The target is a putative pre-16S rRNA nuclease from bacteria. Its binding site here spans a helix, the adjacent strand and part of the C-terminal helix.

Target sequence: MKYLGIDFGLKNLGLAIATTPLVEPLGQKKYQTETEAINYLLRVIKEQKIDGLVFGLPEGRLSGTVKAFAAKLNSLTRLPIFFQDETLSTYEAKAKLIQAHASQKKRRQDHCIAATLILQDYLDSINYV

Starting nanobody sequence: QVQLQESGGGLVQAGGSLRLSCAASRSISSDPALNWYRQPPGMQRELVATIDDDGYTDYADSVKGRFTISRDRARNTVYLQMNSLKPEDTGVYYCNAFFSEEGRRAWQNYWGQGTQVTVSS

Co-folded model of the target and the binder:
Amino acid sequence: MKYLGIDFGLKNLGLAIATTPLVEPLGQKKYQTETEAINYLLRVIKEQKIDGLVFGLPEGRLSGTVKAFAAKLNSLTRLPIFFQDETLSTYEAKAKLIQAHASQKKRRQDHCIAATLILQDYLDSINYV
Amino acid sequence: QVQLQESGGGLVQAGGSLRLSCAASRSISSDPALNWYRQPPGMQRELVATIDDDGYTDYADSVKGRFTISRDRARNTVYLQMNSLKPEDTGVYYCNAFFSEEGRRAWQNYWGQGTQVTVSS
């Protein structure tokens, strides 16, 4: 099963992919509208032949927004949707990794990195081999 | 499999109020997304209001301040209180639950049949 990890932000998508136990960053997309984000993801899903979608699930108000977006994507693709809760330890690991990449400030890759952590945590939880 | 049944739709004059109910056939597992959507005549289905398991709510800009989503866990029911109704609020209103069943990891959408709301001028 080929998984796409998604870090969904209000203006940015970060993507990671796993065809093996090793998770790889795939890309990120700055977007202005929901339609733009959906169309981008539909293209990636088709091109990469994705079988399942893993979203990071933050706490608070953004949680409902992420769920609503994921519900729409499920309706359009019929692909299974999985959520990975962002724990305190996961949040701390994301922050440290983003800070480490900030010292190399040639490109903004923060959302790809977040997506990689999200997808890796999910695959570990299901013992993906 | 959970089933959702909407009720409370009908014909109302502009400025009026309606309360929609969505009864679930059983209790829904923890942390669902519960939503109201609407489909205006000749348009695509659009999100109107959402309530999560923690009680956070959010609304489409077009209904903010006029509509209120709420939940009665004991009755397995979600409500949409619609006040100050306008003709542009006319459409079919759908209840939606998005969650994973016990023993499953994948999340699925569940939809009601819809209830018609018509707002006359």
């Amino acid at each position: 099963m080929k998984y796409l990890g998604i870090d969904f932000g209000l203006k940015n998508l970060g993507l990671a992919i796993a065809t093996t136990p090793l998770v790889e960053p795939l890309g990120q997309k700055k977007y202005q509208t929901e339609t733009e984000a959906i169309n981008y993801l539909l293209r990636v899903i088709k091109e990469q032949k994705i079988d399942g979608l893993v979203f990071g699930l933050p706490e608070g108000r953004l949680s409902g927004t992420v769920k609503a977006f994921a519900a729409k994507l499920n309706s359009l693709t019929r692909l299974p949707i999985f959520f990975q809760d962002e724990t305190l330890s996961t949040y701390e690991a994301k922050a440290k990794l983003i800070q480490a990449h900030a010292s190399q400030k040639k490109r903004r890759q923060d959302h790809c990195i977040a997506a990689t952590l999200i997808l890796q945590d999910y695959l570990d939880s299901i013992n993906y081999v | 499999q959970v089933q959702l049944q909407e009720s409370g739709g009908g014909l109302v004059q502009a400025g009026g109020s309606l309360r929609l109910s969505c009864a679930a056939s059983r209790s829904i597992s923890s942390d669902p997304a519960l939503n109201w959507y609407r489909q205006p005549p000749g348009m695509q289905r659009e999100l109107v209001a959402t309530i999560d398991d923690d009680g956070y709510t959010d609304y489409a800009d077009s209904v903010k301040g006029r509509f209120t989503i709420s939940r009665d866990r004991a009755r397995n029911t979600v409500y949409l209180q619609m006040n100050s109704l306008k003709p542009e609020d006319t459409g079919v209103y759908y209840c939606n639950a998005f969650f994973s069943e016990e023993g499953r990891r994948a999340w699925q959408n569940y939809w009601g049949q819809g209830t018609q709301v018509t707002v006359s001028s």

Numbering is sequential along each chain and follows no antibody scheme. All structures and outcomes are computed, with nothing measured in a laboratory.

Initially, the binder's CDR3 loop supplies most of the interface through Phe98, Arg105, Ala106, Trp107 and Asn109. CDR1 meets target Lys67, and CDR2 reaches target Gly60.

True or false: Ala33Val with Tyr56Thr makes the nanobody a weaker binder.

Prediction: False, it is modelled as stronger, and both substitutions are kept. In CDR1, valine rests against target Lys67 as alanine does, perhaps covering its hydrocarbon stem better. Position 56 in CDR2 lets go of target Gly60, while binder Trp107 gains packing against target Ile81 and binder Asn109 adds a backbone hydrogen bond to target Asn74. Neither substitution can be credited alone.

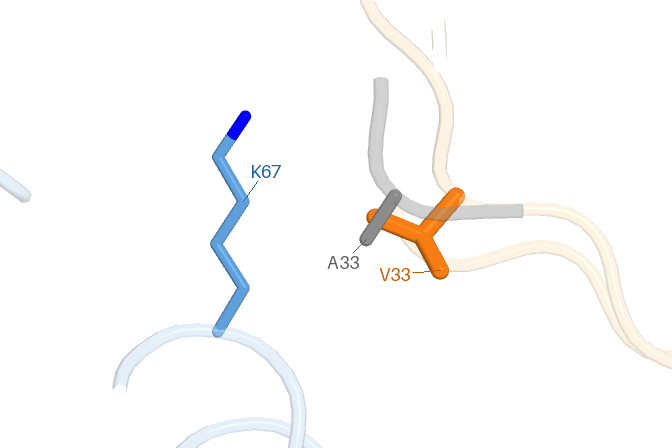
Ala33Val beside target Lys67, with the old side chain gray, the new one orange and target residues blue. Dashes in these pictures mark polar contacts in a single prediction; the description keeps to bonds found in a majority of the models.

How does the Phe98Thr and Asn109Leu mutant bind compared with the best design so far?

Prediction: It is expected to bind far more weakly, with no reliable placement on the target. Threonine probably cannot replace the ring covering target Ala70, Ala71, Ile81 and Phe83. Leucine's side chain cannot reproduce asparagine's hydrogen bonds to target Asn74 and the Ala71 backbone.

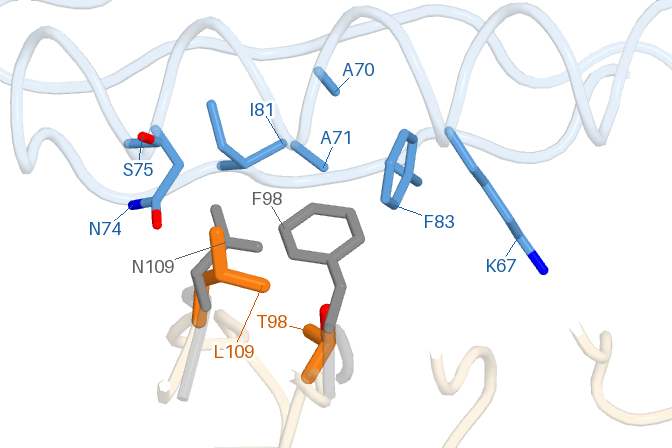
Phe98Thr and Asn109Leu laid onto the earlier pose, near target Ala71, Asn74, Ile81 and Phe83.

Would ordering Val33Ala with Arg105Pro give you a better binder than you have now?

Prediction: No, a worse one in the model, and its position is uncertain. Alanine trims the side chain against target Lys67. Proline removes the long arginine lying against target Phe82, Tyr122 and Ile126, and may also distort CDR3.

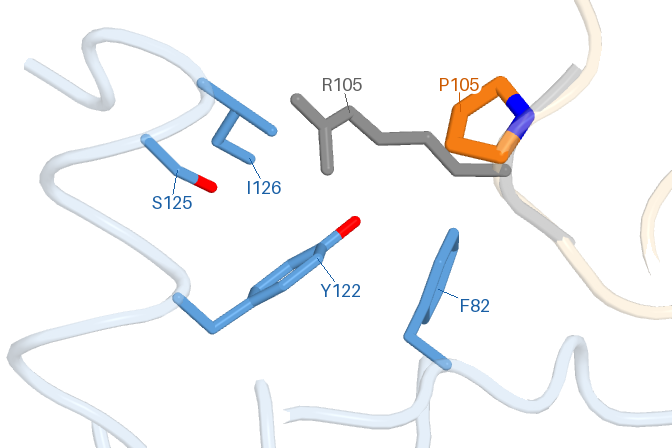
Arg105Pro beside target Phe82, Tyr122, Ser125 and Ile126.

True or false: Pro32Ala with Asn109Asp weakens binding.

Prediction: True, computed binding falls sharply, and no convincing complex forms. Binder Pro32 has no stable target contact, so any effect there is probably indirect. Aspartate at 109 keeps asparagine's shape but adds a charge and cannot donate the side-chain hydrogen bond to the backbone of target Ala71.

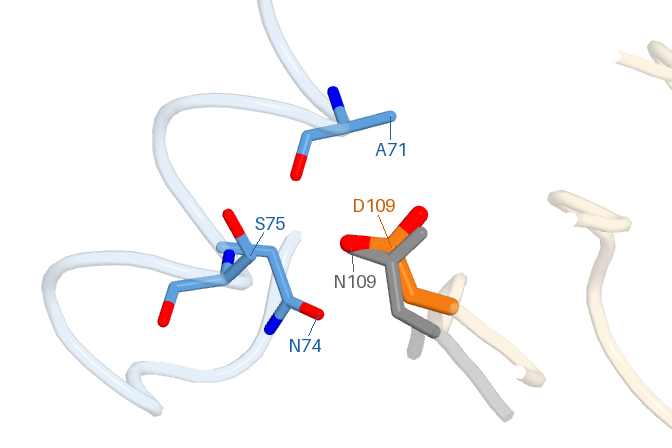
Asn109Asp beside target Ala71, Asn74 and Ser75.

How does the Val33Thr and Ala106Gly mutant compare with the best design so far?

Prediction: It is expected to bind much more weakly, without a settled pose. Threonine puts a hydroxyl where valine packs against target Lys67. Glycine removes the methyl group touching target Pro80 and Phe82 and may loosen CDR3. Either change could be responsible.

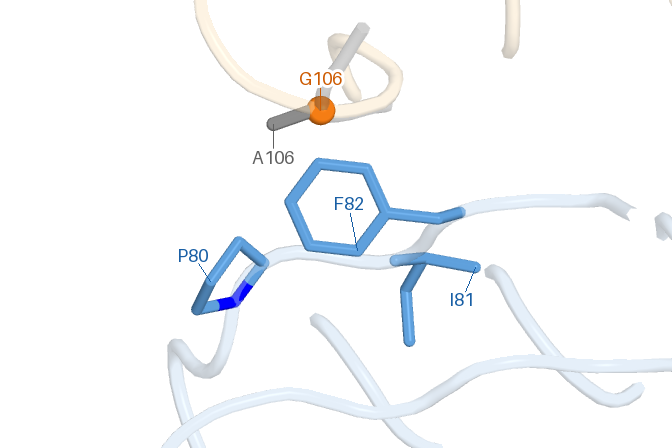
Ala106Gly beside target Pro80, Ile81 and Phe82.

Would ordering Asp31Pro with Asp53Trp get you a better binder?

Prediction: No, the model gives a far worse one that it cannot place reliably. Both aspartates, in CDR1 and CDR2 respectively, only graze target Lys67, so lost contacts explain little. Removing two negative charges near that lysine, or constraining CDR1 with proline, may be the cost.

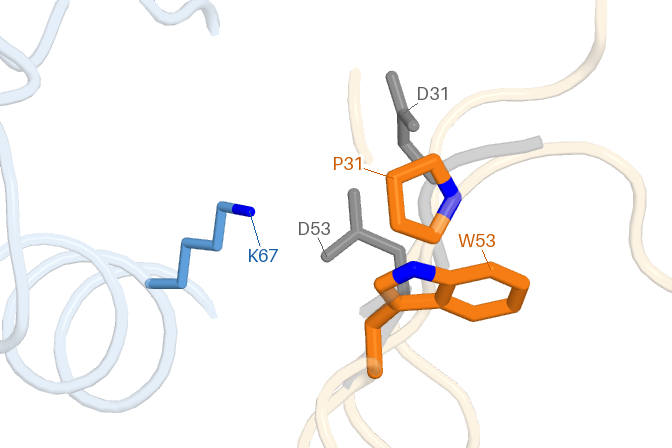
Asp31Pro and Asp53Trp around target Lys67.

True or false: Asp53Gly with Phe98Trp makes a weaker binder.

Prediction: True, it is predicted to be far weaker, with no dependable pose. Glycine removes a glancing contact with target Lys67. Tryptophan stays aromatic but may be too large for phenylalanine's place between the target's helix and strand.

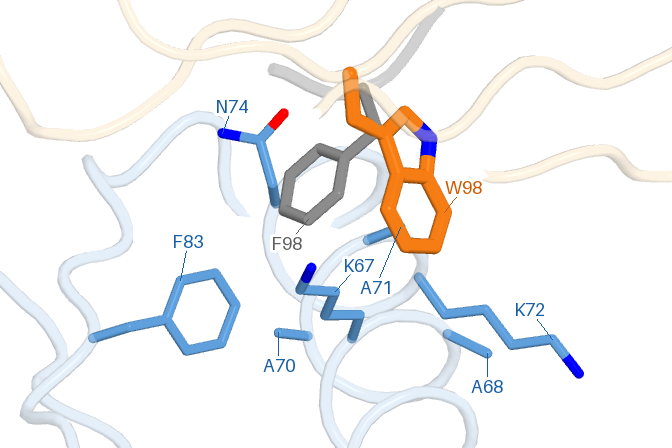
Phe98Trp laid onto the earlier pose, near target Ala70, Ala71, Asn74 and Phe83.

How does the Asp31Glu and Asp53Trp mutant bind relative to the best design so far?

Prediction: Its modelled binding is about the same, so it is not kept. Binder Glu31 forms a salt bridge and a backbone hydrogen bond with target Lys67, which binder Trp53 only brushes. Tryptophan is tolerated here, suggesting that proline at 31 is the main problem in the earlier pairing.

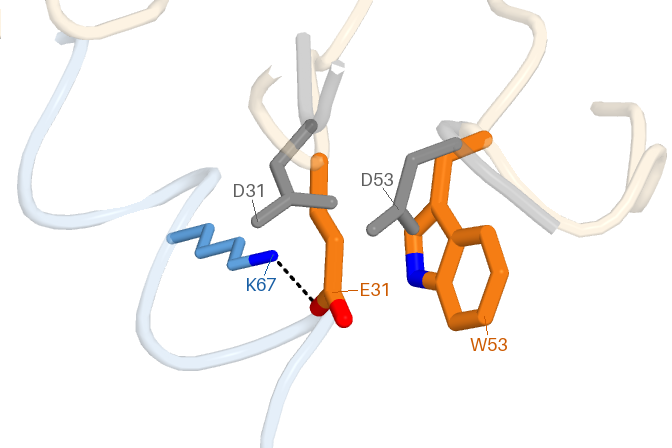
Asp31Glu and Asp53Trp around target Lys67.

Would ordering Pro32Gly with Gln108Glu improve on what you have?

Prediction: Yes, it is a better predicted binder, and both substitutions carry forward. The contacts do not explain why: position 32 in CDR1 still makes no lasting contact, and position 108 in CDR3 still only skims target Asn74.

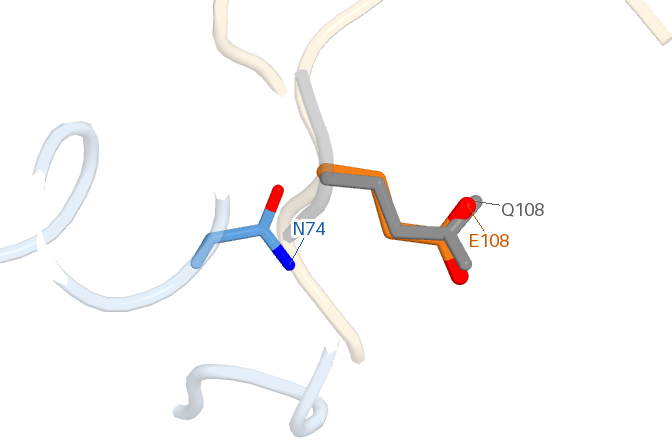
Gln108Glu beside target Asn74.

True or false: Asp52Ala with Thr56Tyr weakens binding.

Prediction: False, computed binding strengthens, and both CDR2 substitutions stay. Neither old residue touches the target consistently, whereas Ala52 meets target Gly64 and Tyr56 lies across target Gly64, Thr65 and Ala68. These small residues plausibly let a flat ring approach the helix, a different location from the starting tyrosine's. Binder Asp54 also gains a hydrogen bond to the Gly64 backbone, while framework Leu47 and CDR3 Phe98 reach target Lys72 and Asn74, respectively.

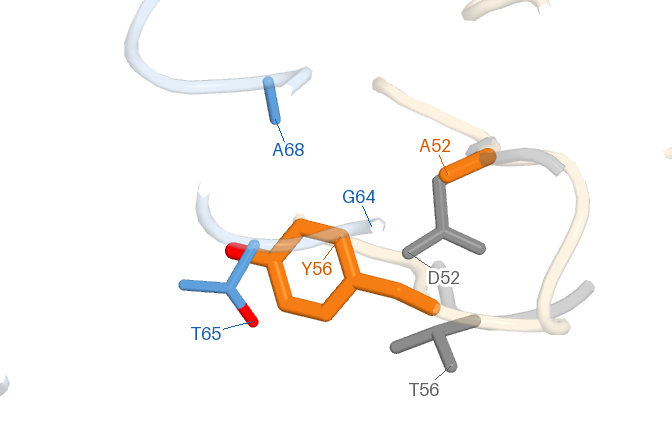
Asp52Ala and Thr56Tyr near target Gly64, Thr65 and Ala68, with the old binder laid onto the new pose.

How does the Ser30Asp and Asn109Thr mutant compare with the best design so far?

Prediction: It is expected to bind about equally and is set aside. Position 30 in CDR1 has no persistent contact either way. Binder Thr109 gives up the bond to the backbone of target Ala71, but keeps hydrogen bonding to target Asn74 and packs against it, which may compensate.

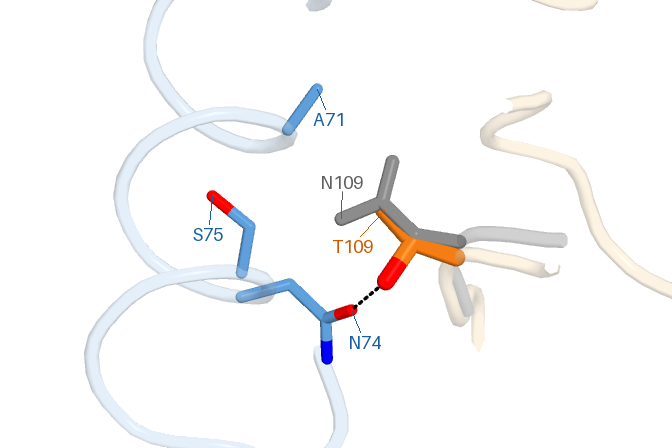
Asn109Thr beside target Ala71, Asn74 and Ser75.

Would ordering Asp53Gly with Asn109Thr give you a better binder?

Prediction: Yes, a better one in the model, and both substitutions are adopted. The salt bridge to target Lys67 passes from binder Asp53 to Asp31, which loses its backbone hydrogen bond to that lysine. Thr109 again bonds to target Asn74 and releases Ala71. Comparison with the previous mutant hints that glycine helps, although position 30 also differs. It also points to Phe98Trp as the likelier liability in the earlier Asp53Gly pairing.

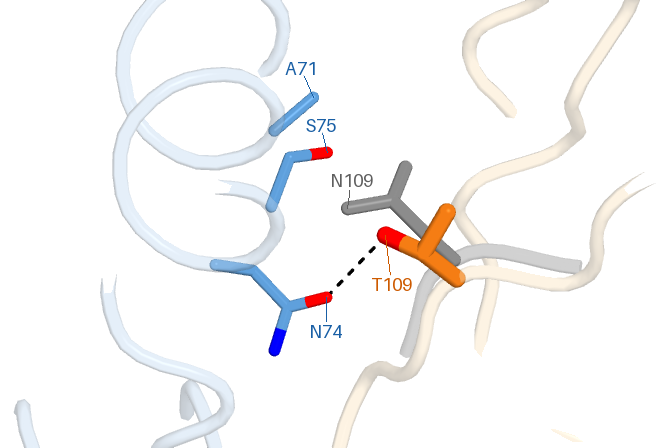
Asn109Thr with target Ala71, Asn74 and Ser75.

True or false: Tyr56Gly with Ala106Pro makes the nanobody a weaker binder.

Prediction: True, its predicted binding is much weaker. Glycine abandons target Gly64, Thr65 and Ala68, and binder Asp54 loses its bond to Gly64. Proline retains target Phe82 and adds Pro80, but neighboring binder Arg105 loses its hold on target Ser125 and Ile126. Both CDR2 and CDR3 may therefore contribute.

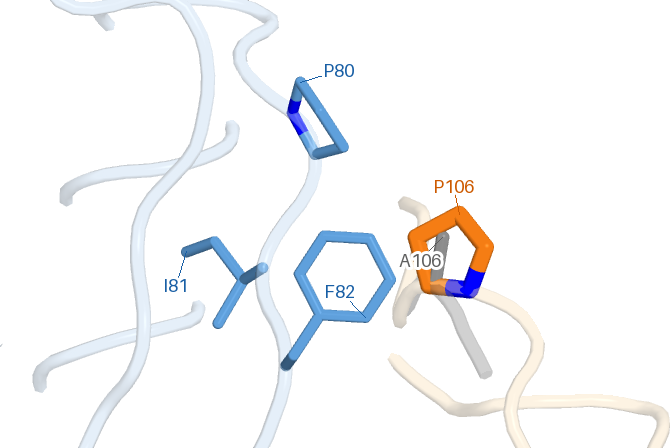
Ala106Pro beside target Pro80, Ile81 and Phe82.

How does the Thr50Trp and Trp107Ile mutant bind compared with the best design so far?

Prediction: It is modelled as far weaker, with no trustworthy pose. Binder Trp107 packs against target Lys67, Ile81 and Phe83 while pairing backbone to backbone with Ile81, and isoleucine probably cannot fill that space. In CDR2, tryptophan may crowd target Ala68, which Thr50 only just reaches.

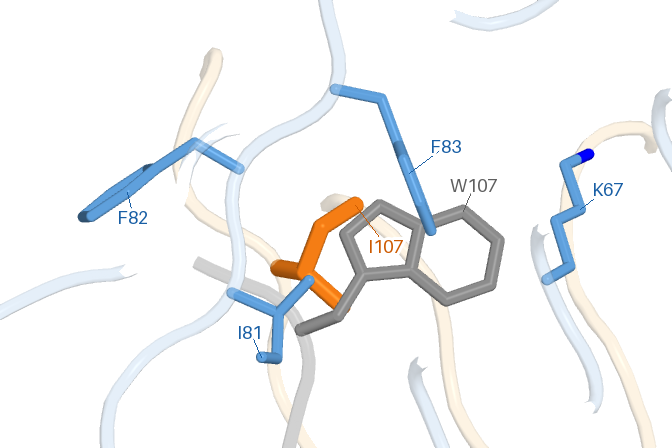
Trp107Ile beside target Lys67, Ile81, Phe82 and Phe83.

Would ordering Val33Thr with Thr109His improve your binder?

Prediction: No, it is expected to be far worse. Binder Val33 touches target Lys67, Ala68 and Ala71, but threonine keeps only Lys67, and binder Trp107 loses its packing against target Ile81. Histidine gives up a backbone bond to target Asn74, yet its side chain bonds to Ala71, Asn74 and Ser75. Binder Asp31 and Asp58 also gain polar contacts with target Lys67 and Lys72. Lost nonpolar packing may outweigh these additions, though neither substitution is isolated.

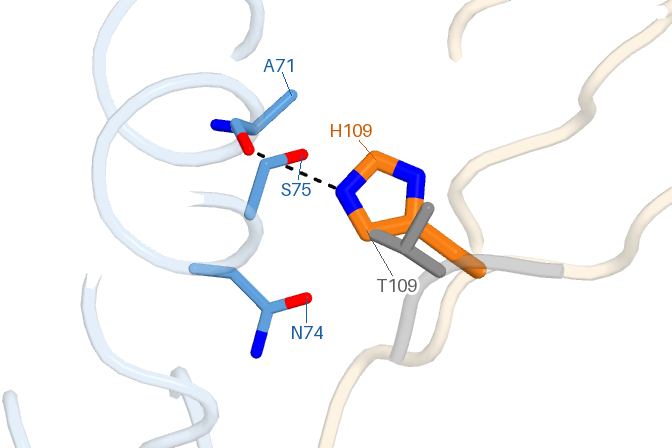
Thr109His beside target Ala71, Asn74 and Ser75.

The best design overall carries Pro32Gly, Ala33Val, Asp52Ala, Asp53Gly, Gln108Glu and Asn109Thr, with tyrosine restored at 56. It is predicted to bind far better than the starting nanobody, and its interface is modelled confidently.

Final sequence: QVQLQESGGGLVQAGGSLRLSCAASRSISSDGVLNWYRQPPGMQRELVATIAGDGYTDYADSVKGRFTISRDRARNTVYLQMNSLKPEDTGVYYCNAFFSEEGRRAWETYWGQGTQVTVSS

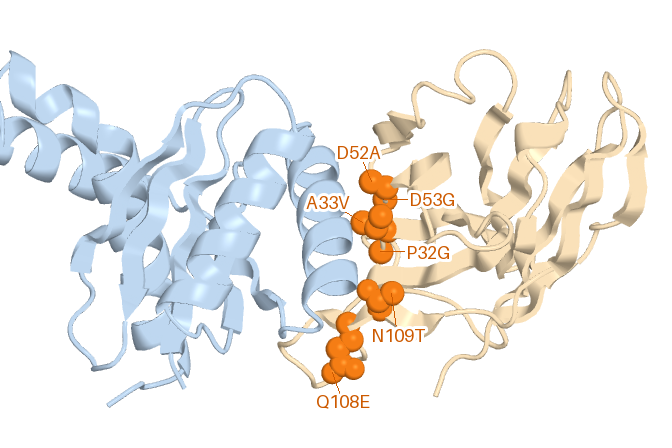
The final complex, with the target pale blue, the binder pale orange and side chains that differ from the start as orange spheres.

For this target, the predictions favor an aromatic core, with binder Phe98 and Trp107 covering the patch around target Ile81 and Phe83. Beside it, a small Ala106 and a long Arg105 lie against target Phe82. Along the helix, they favor nonpolar Val33, an acidic residue at binder position 31 facing target Lys67, and Tyr56 accompanied by small residues at 52 and 53. Binder position 109 suits a compact, neutral hydrogen-bonding partner for target Asn74, such as threonine or asparagine.

Because the substitutions come in pairs, the warnings are inferences. The predictions argue against resizing the core aromatics, proline at 31, 105 or 106, glycine at 56 or 106, threonine at 33, and leucine, aspartate or histidine at 109.